Sequence changes in a nanobody against a bacterial Xre family transcriptional regulator

The target is a bacterial transcriptional regulator of the Xre family, or possibly one domain of it: MRTREIRQGQTMREDARSRIARHVRRLRVLRGLSQERLAELADLHRTYVGAVERGERNVSVATVERLATALGVDVSELLRPTQPTT

Starting nanobody, numbered sequentially along the chain: EVQLVESGGGLVQPGRSLTLSCAASGFTVRSYWMGWYRQAPGKQRELVAAIVLSRTYYADSVKGRFTISRDNAKNSIYLQMNSLRPEDTALYYCAKIRPAGWGNFGESNADYWGQGTQVTVSS

A model of the two together, with the target as the first chain:
Amino acid sequence: MRTREIRQGQTMREDARSRIARHVRRLRVLRGLSQERLAELADLHRTYVGAVERGERNVSVATVERLATALGVDVSELLRPTQPTT
Amino acid sequence: EVQLVESGGGLVQPGRSLTLSCAASGFTVRSYWMGWYRQAPGKQRELVAAIVLSRTYYADSVKGRFTISRDNAKNSIYLQMNSLRPEDTALYYCAKIRPAGWGNFGESNADYWGQGTQVTVSS
């Protein structure tokens, strides 16, 4: 029995790391920024944003705040769920 | 309430220096893109300098002469203006910027403005 049937009535909760990865990528592309350019603006190592966007980094709150600041959004935008509850 | 209060403008001779100050309230300058814009008579407002985290940007016309800085403890930004020229004459505004992309700093990308401080460079 696949667990997908049991989860049909529940919204699949995307974890915080995946939400950050997706929103950083979305906003970066919207801003016309390369991964390296965003890392530079946020005072991060040039490969850090790529690792974040691939979900390979456990990102500290301070780093999430720096990314949000560089992208010009409140930190809550980086944690916003994919599908709002209806 | 968001407020931005510029000060430090004045009348100076060419080649002299001025420092502009902008005190912010209602938000933390450290957490946002901040900048100085200027508007000469009959012209649109143009970006002079911007700051975000540790990065700064300058209009080509002021590079090497102007320096933007931020003091997080005073919740303020500054513009050090050296080697002033008559073409620097303008009303200078502090602004909280909403970025649309690096290098895209049109006046429509500023959310809040101060009242402005007049800088006049004349012999």
């Amino acid at each position: 029995m696949r667990t997908r049937e049991i989860r049909q009535g529940q919204t699949m909760r995307e974890d915080a790391r995946s939400r950050i990865a997706r929103h950083v990528r979305r906003l970066r592309v919207l801003r016309g920024l390369s991964q390296e350019r965003l890392a530079e603006l946020a005072d991060l190592h040039r490969t850090y944003v790529g690792a974040v966007e691939r979900g390979e980094r456990n990102v500290s709150v301070a780093t999430v705040e720096r990314l949000a600041t560089a992208l010009g959004v409140d930190v809550s935008e980086l944690l916003r769920p994919t599908q709002p509850t209806t | 309430e968001v407020q931005l209060v510029e000060s430090g403008g004045g009348l100076v001779q060419p080649g002299r220096s001025l420092t502009l100050s902008c005190a912010a309230s209602g938000f933390t300058v450290r957490s946002y893109w901040m900048g100085w814009y200027r508007q000469a008579p009959g012209k649109q407002r143009e970006l002079v300098a911007a700051i975000v985290l540790s990065r700064t940007y300058y209009a080509d016309s002021v590079k090497g002469r102007f320096t933007i800085s931020r003091d997080n403890a005073k919740n303020s930004i500054y513009l050090q203006m050296n080697s002033l020229r008559p073409e620097d004459t303008a009303l200078y505004y502090c602004a909280k910027i909403r970025p649309a992309g690096w290098g895209n700093f049109g006046e429509s990308n500023a959310d809040y403005w101060g009242q402005g401080t007049q800088v006049t460079v004349s012999s």

All structures and effects on binding are computed rather than measured, and may be mistaken.

Trial 1 makes two changes in the starting nanobody, p.Leu53Val and p.Pro99Ser. Leu53, in CDR2, rests against target Ala42, Arg66 and Thr69, while Pro99, in CDR3, lies on target Gly72. The variant is predicted to bind far worse, and the starting design remains the parent. No reliable pose emerges. Both changes remove nonpolar surface, which may loosen the fit, but their effects cannot be separated.

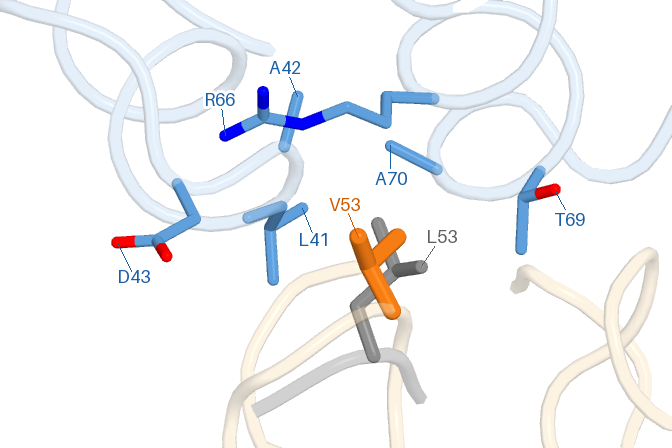
Binder p.Leu53Val, with the old side chain in gray, the new one in orange, and target residues including Ala42, Arg66 and Thr69 in blue. In every panel, a dashed line is a polar contact in that particular model; a bond that most other predictions lack is treated as absent in the text.

Trial 2 combines p.Ser54Asp in CDR2 with p.Ala110Val in CDR3. Ser54 hydrogen bonds to target Asp43, whereas Ala110 has no lasting target contact. Predicted binding is far worse. The new contacts are uncertain, but a carboxylate beside Asp43 could replace a hydrogen bond with charge repulsion. Val110 may also contribute.

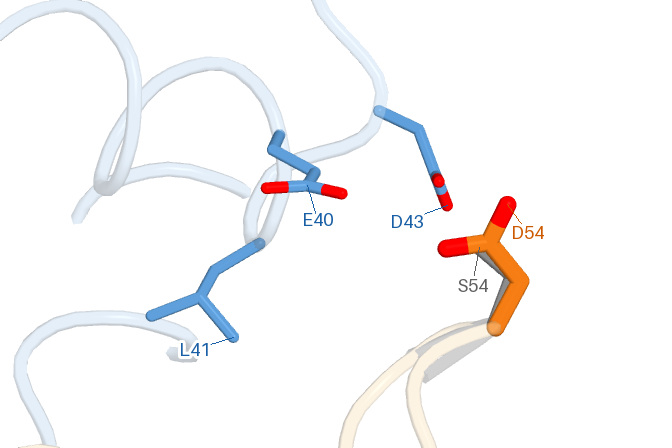
Binder p.Ser54Asp, superposed on the parent's pose, with target Glu40, Leu41 and Asp43.

Trial 3 introduces p.Gly101Asn in CDR3, where the glycine only grazes target Arg31. This variant is predicted to bind about as well as the parent and is not carried forward. Asn101 brushes target Arg31 and Gly32, and binder Pro99 gains packing against target Leu71. Position 101 probably lies at the rim, with room for a side chain but little to grip.

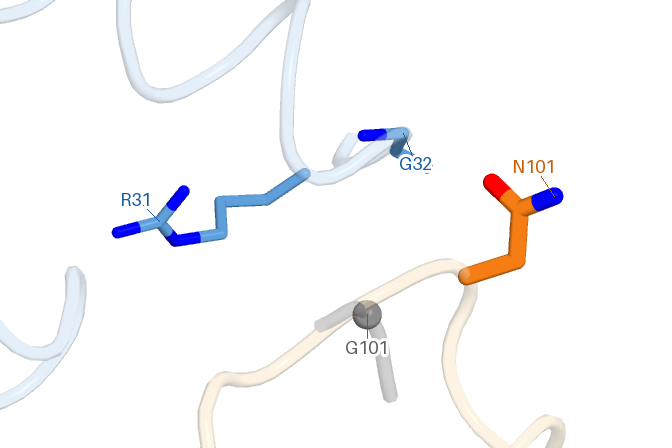
Binder p.Gly101Asn with target Arg31 and Gly32.

Trial 4 pairs p.Arg30Gln in CDR1 with p.Val52Tyr in CDR2. Both original residues meet target Thr69, Arg30 faintly and Val52 through close packing. The pair is predicted to bind far worse, and the nanobody cannot be placed with confidence. A tyrosine ring may be too large for the space valine fills, although the lost charge at position 30 could also matter.

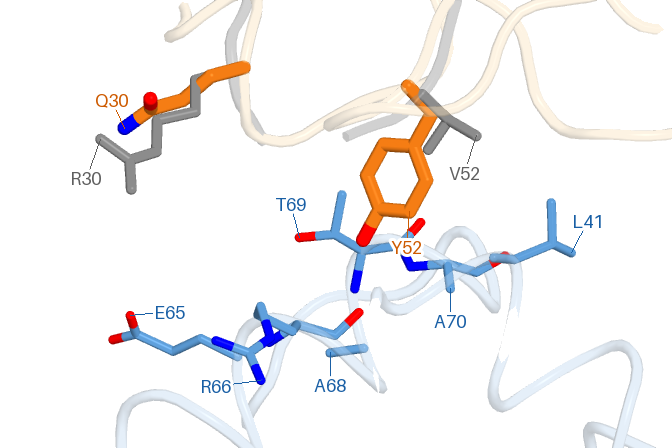
Binder p.Val52Tyr and p.Arg30Gln, overlaid on the parent's pose, with target residues including Leu41, Arg66 and Thr69.

In trial 5, p.Tyr32Gln replaces a CDR1 tyrosine that makes only glancing contact with target Thr69. The prediction is for far worse binding, with no dependable pose. So faint a contact does not explain the loss, and an effect on the shape of CDR1 is one possibility.

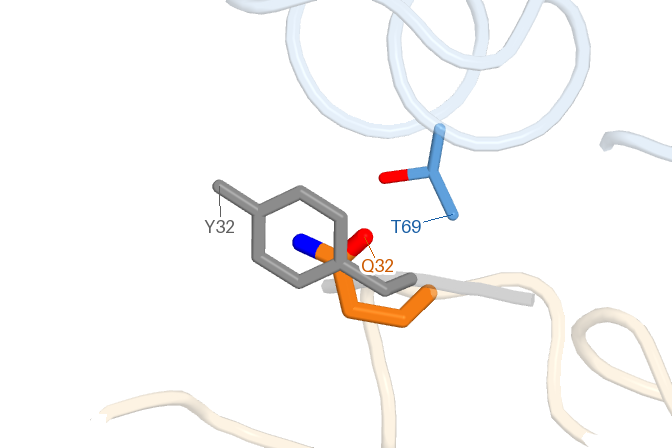
Binder p.Tyr32Gln with target Thr69.

Trial 6 applies p.Tyr32Lys, at the same light contact with target Thr69, together with p.Arg55Gly in CDR2. Arg55 forms salt bridges with target Glu40 and Asp43, hydrogen bonds to the Glu40 backbone, and lies against Glu40 and Leu41. This design is predicted to bind far worse, and its interface is unresolved. Glycine gives up the charge pairing with this acidic patch, a plausible cost, but trial 5 shows that changing position 32 alone can be similarly damaging.

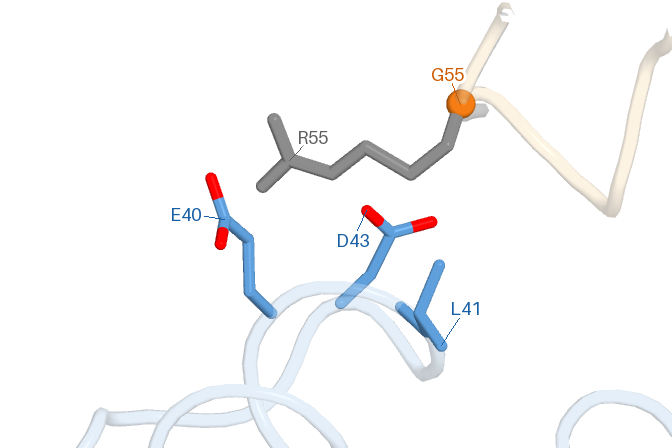
Binder p.Arg55Gly, placed on the parent's pose, with target Glu40, Leu41 and Asp43.

Trial 7 alters adjacent CDR2 residues through p.Leu53Arg and p.Ser54His. In the parent, Leu53 contacts target Ala42, Arg66 and Thr69, and Ser54 bonds to target Asp43. Binding is predicted to be worse. No new contacts can be assigned reliably, though Arg53 might be repelled by target Arg66, and histidine might crowd the site that serine occupies.

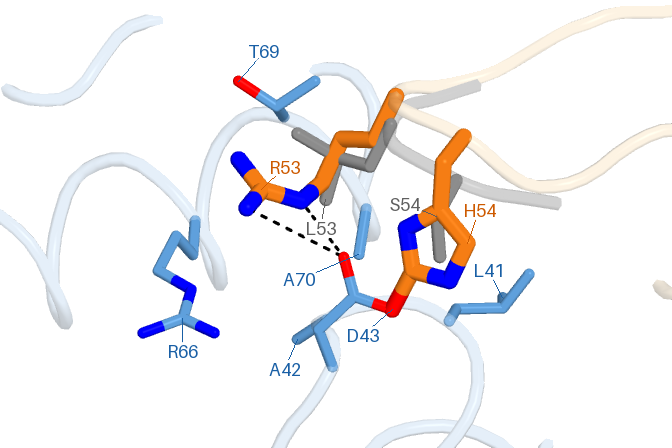
Binder p.Leu53Arg and p.Ser54His with target residues including Ala42, Asp43, Arg66 and Thr69.

Trial 8 brings together p.Trp33Phe and p.Ser54Gly. Trp33, in CDR1, sits against target Leu41 and Ala70 and hydrogen bonds to the backbone of Thr69 and Ala70, while Ser54 bonds to target Asp43. The result is far worse predicted binding, without a well-defined complex. Phenylalanine lacks the indole NH and glycine lacks the hydroxyl, so lost hydrogen bonding at either site could be responsible.

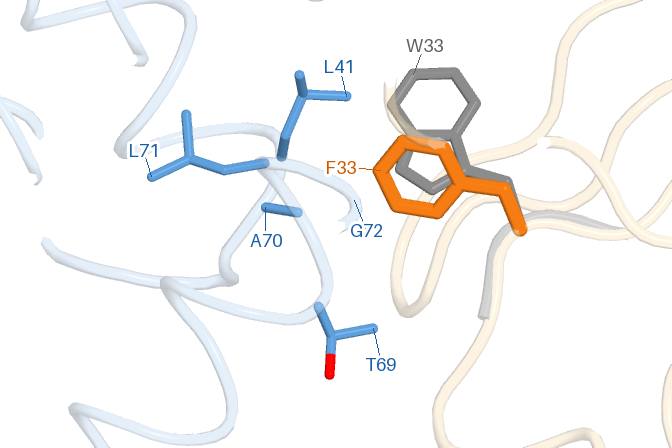
Binder p.Trp33Phe, superposed on the parent's pose, with target residues including Leu41, Thr69 and Ala70.

Trial 9 makes the CDR2 changes p.Leu53Asn and p.Tyr57Phe. Leu53 packs against target Ala42, Arg66 and Thr69, and Tyr57 has no consistent target contact. The variant is predicted to bind better and becomes the parent, carrying both changes forward. Asn53 still lies against Arg66 and Thr69 and adds hydrogen bonds to the backbone of target Leu41 and Arg66. Phe57 settles on Leu41 as binder Arg55 leaves it, and the backbone of binder Ser54 gains a hydrogen bond to target Asp43. Asparagine, close to leucine in shape, probably satisfies exposed backbone groups, while a ring without a hydroxyl may suit the nonpolar Leu41. Neither change can be credited alone.

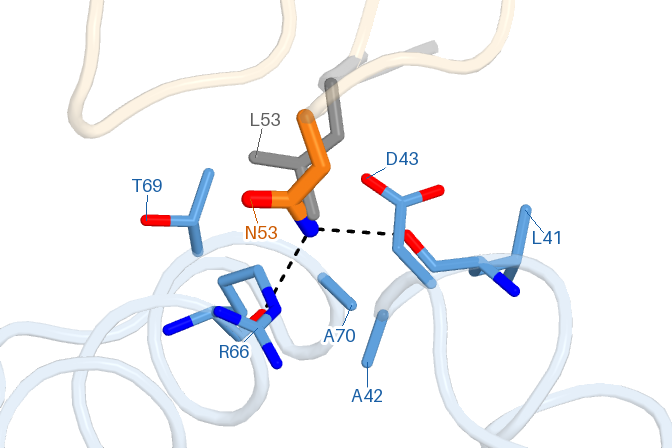
Binder p.Leu53Asn with target residues including Leu41, Asp43, Arg66 and Thr69.

Trial 10 repeats p.Tyr32Gln in the new parent, where Tyr32 still just reaches target Thr69. It is again predicted to bind far worse, with no trustworthy pose. The revised CDR2 apparently cannot offset whatever glutamine disturbs.

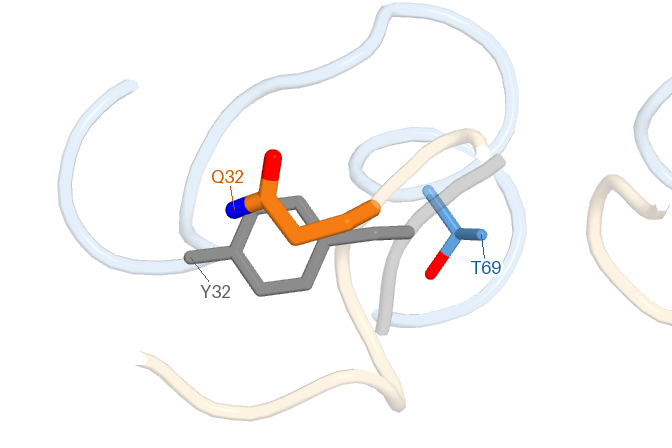
Binder p.Tyr32Gln in trial 10, with target Thr69.

Trial 11 introduces p.Pro99Leu, replacing the CDR3 proline that rests on target Gly72. Better binding is predicted, and this design becomes the parent. Leu99 packs against target Arg31 and hydrogen bonds to it through the binder backbone. Removing the proline ring frees the main chain, which may let the loop adopt a better bonding geometry, and leucine is a plausible match for the aliphatic stem of arginine.

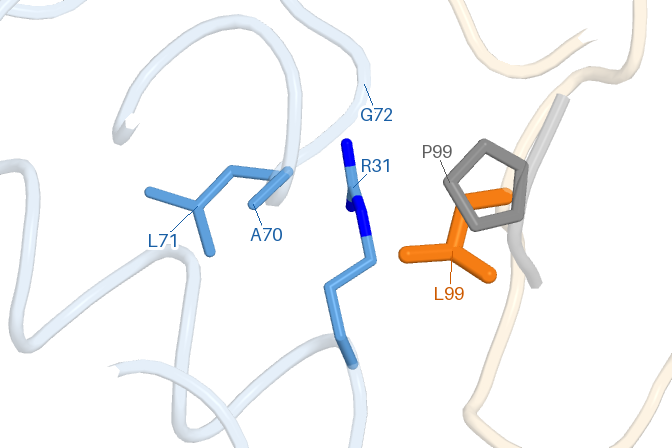
Binder p.Pro99Leu with target Arg31, Ala70, Leu71 and Gly72.

In trial 12, p.Ser54Val replaces a serine that now bonds to target Asp43 through both its side chain and its backbone. The variant is predicted to bind far worse, and its placement is uncertain. Valine offers the carboxylate no hydroxyl, and its branching may strain the loop. A need for a small hydrogen bond donor would also fit the earlier aspartate, histidine and glycine variants.

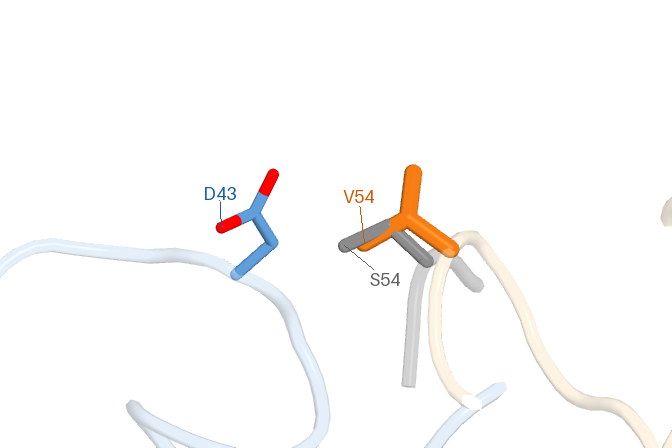
Binder p.Ser54Val with target Asp43.

Trial 13 makes p.Leu99Glu, where leucine provides packing and a backbone hydrogen bond to target Arg31. Predicted binding becomes far worse. Although glutamate could in principle pair with arginine, no convincing pose supports such a bridge. The cost of partly burying a charge near the target's uncharged Ala70 to Gly72 stretch may outweigh any attraction.

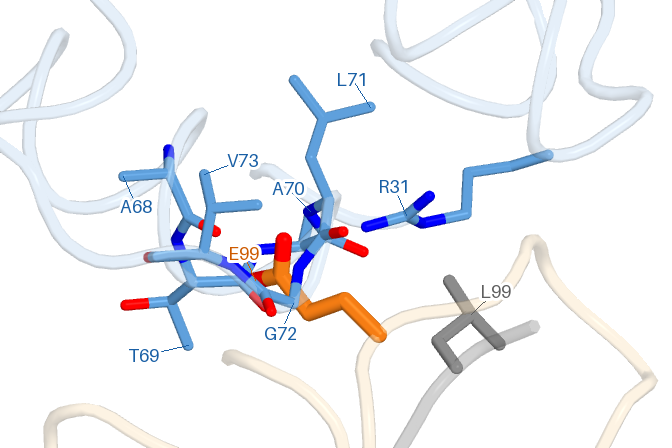
Binder p.Leu99Glu, overlaid on the parent's pose, with target residues including Arg31, Ala70, Leu71 and Gly72.

Trial 14 combines p.Ser31His and p.Trp33Ile in CDR1. Binder Ser31 skims target Thr69, and Trp33 in this parent lies on target Leu41 and bonds to the Ala70 backbone. The combination is predicted to bind worse. His31 stays in faint contact with Thr69, and Ile33 merely brushes Thr69 and Ala70. Binder Val52, Arg55 and Phe57 gain packing against target Leu41, Asp43 and Glu40, respectively, but Ser54 loses its bonds to Asp43 and Leu99 no longer packs against target Arg31. Losing the indole may shift the whole interface, although a role for His31 is not excluded.

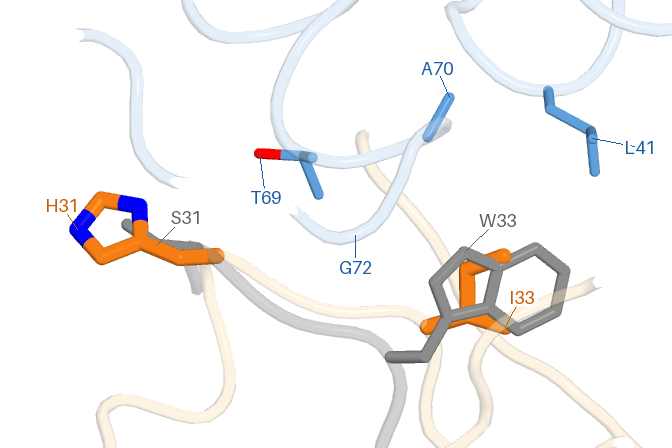
Binder p.Trp33Ile and p.Ser31His with target Leu41, Thr69, Ala70 and Gly72.

Trial 15 applies p.Tyr32Thr to the tyrosine that grazes target Thr69. Predicted binding is essentially unchanged, and the parent is retained. Thr32 touches Thr69 just as lightly, so an aromatic ring seems dispensable. Threonine and tyrosine may both support a loop shape that flexible glutamine and lysine do not, but the contacts leave this unexplained.

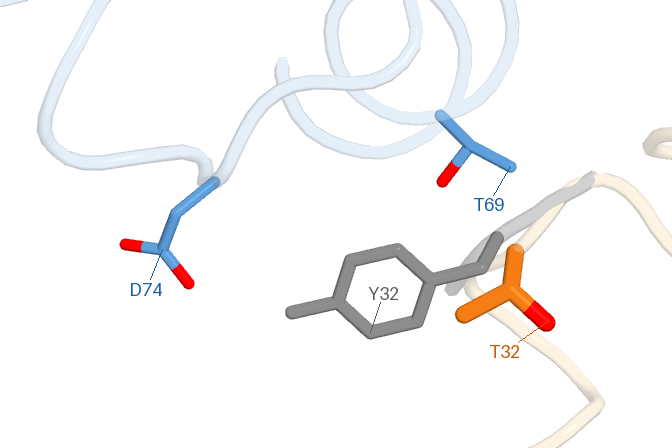
Binder p.Tyr32Thr with target Thr69 and Asp74.

In trial 16, p.Asn53Lys replaces the asparagine that bonds to the backbone of target Leu41 and Arg66 and rests against Arg66 and Thr69. The lysine variant is predicted to bind far worse and has no settled pose. A long, positive side chain probably overshoots those backbone groups and is repelled by Arg66, consistent with the arginine variant in trial 7.

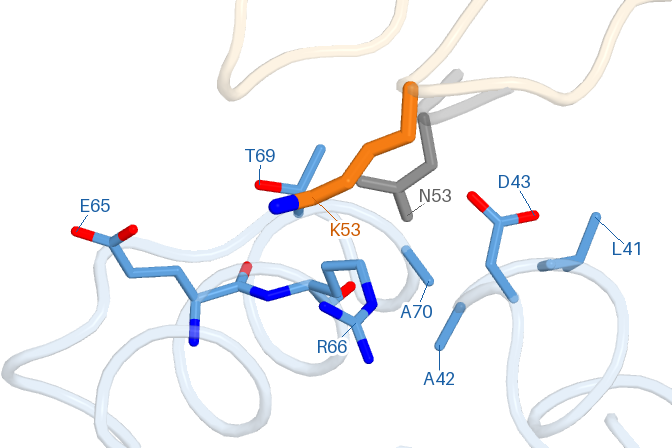
Binder p.Asn53Lys, placed on the parent's pose, with target residues including Leu41, Arg66 and Thr69.

Trial 17 pairs p.Ser31Thr with p.Leu99Trp. Binder Ser31 scarcely meets target Thr69, while Leu99 packs against and bonds to target Arg31. Far worse binding is predicted, and the new contacts cannot be established. Tryptophan may be too bulky for the space beside Arg31, though its effect is not isolated from that of the threonine.

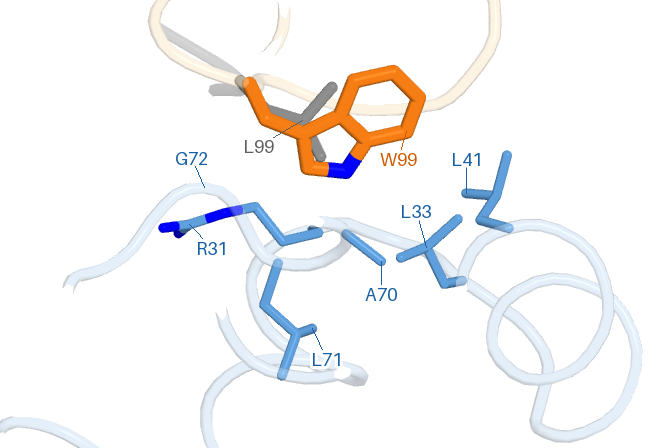
Binder p.Leu99Trp, superposed on the parent's pose, with target residues including Arg31, Leu33 and Leu71.

Trial 18 combines p.Trp33Val with the reversion p.Leu99Pro. Trp33 engages target Leu41 and the Ala70 backbone, and Leu99 engages target Arg31. The design is predicted to bind far worse, with no reliable arrangement of the two chains. Proline presumably undoes the gain of trial 11, and valine has neither the reach nor the hydrogen bond donor of the indole.

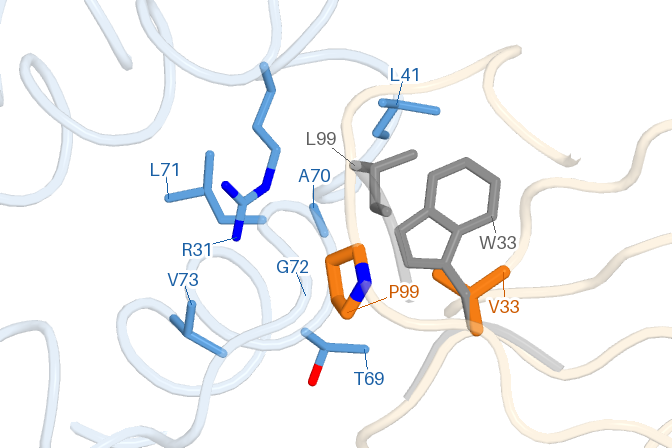
Binder p.Leu99Pro and p.Trp33Val, overlaid on the parent's pose, with target residues including Arg31, Leu41 and Ala70.

The best design overall comes from trial 11 and carries p.Leu53Asn, p.Tyr57Phe and p.Pro99Leu. It is predicted to bind far better than the starting nanobody, with moderate confidence in the modelled interface.

Final nanobody: EVQLVESGGGLVQPGRSLTLSCAASGFTVRSYWMGWYRQAPGKQRELVAAIVNSRTFYADSVKGRFTISRDNAKNSIYLQMNSLRPEDTALYYCAKIRLAGWGNFGESNADYWGQGTQVTVSS

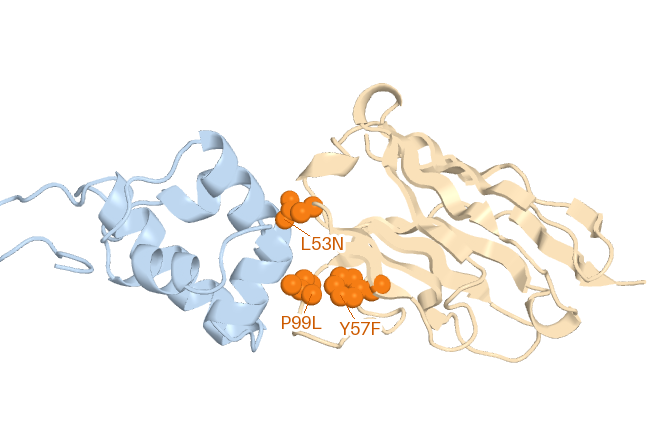
The whole final complex, with the target in pale blue, the binder in pale orange, and the side chains that differ from the start as orange spheres.

The predictions favor a binder that surrounds target Leu41 with aromatic side chains and hydrogen bonds to the target backbone nearby. Binder Trp33, Phe57 and Trp102 all contact Leu41. Trp33 also bonds to the backbone of target Ala70, while Trp102, which no trial changes, lies against target Leu33 and Arg37 and bonds backbone to backbone with Arg31. In CDR2, the favored pattern is a compact Val52 against target Thr69, a short neutral amide at 53 for the backbone of target Leu41 and Arg66, a small hydroxyl at 54 for target Asp43, and a positive Arg55 for target Glu40. Position 99 does best with leucine, a medium-sized nonpolar residue, against target Arg31.

Single changes argue against glutamine at binder position 32, lysine at 53, valine at 54 and glutamate at 99. Paired changes suggest, less firmly, that predicted binding also suffers from shrinking Trp33, removing Arg55, placing an acid at 54, or putting a large ring at 52 or 99.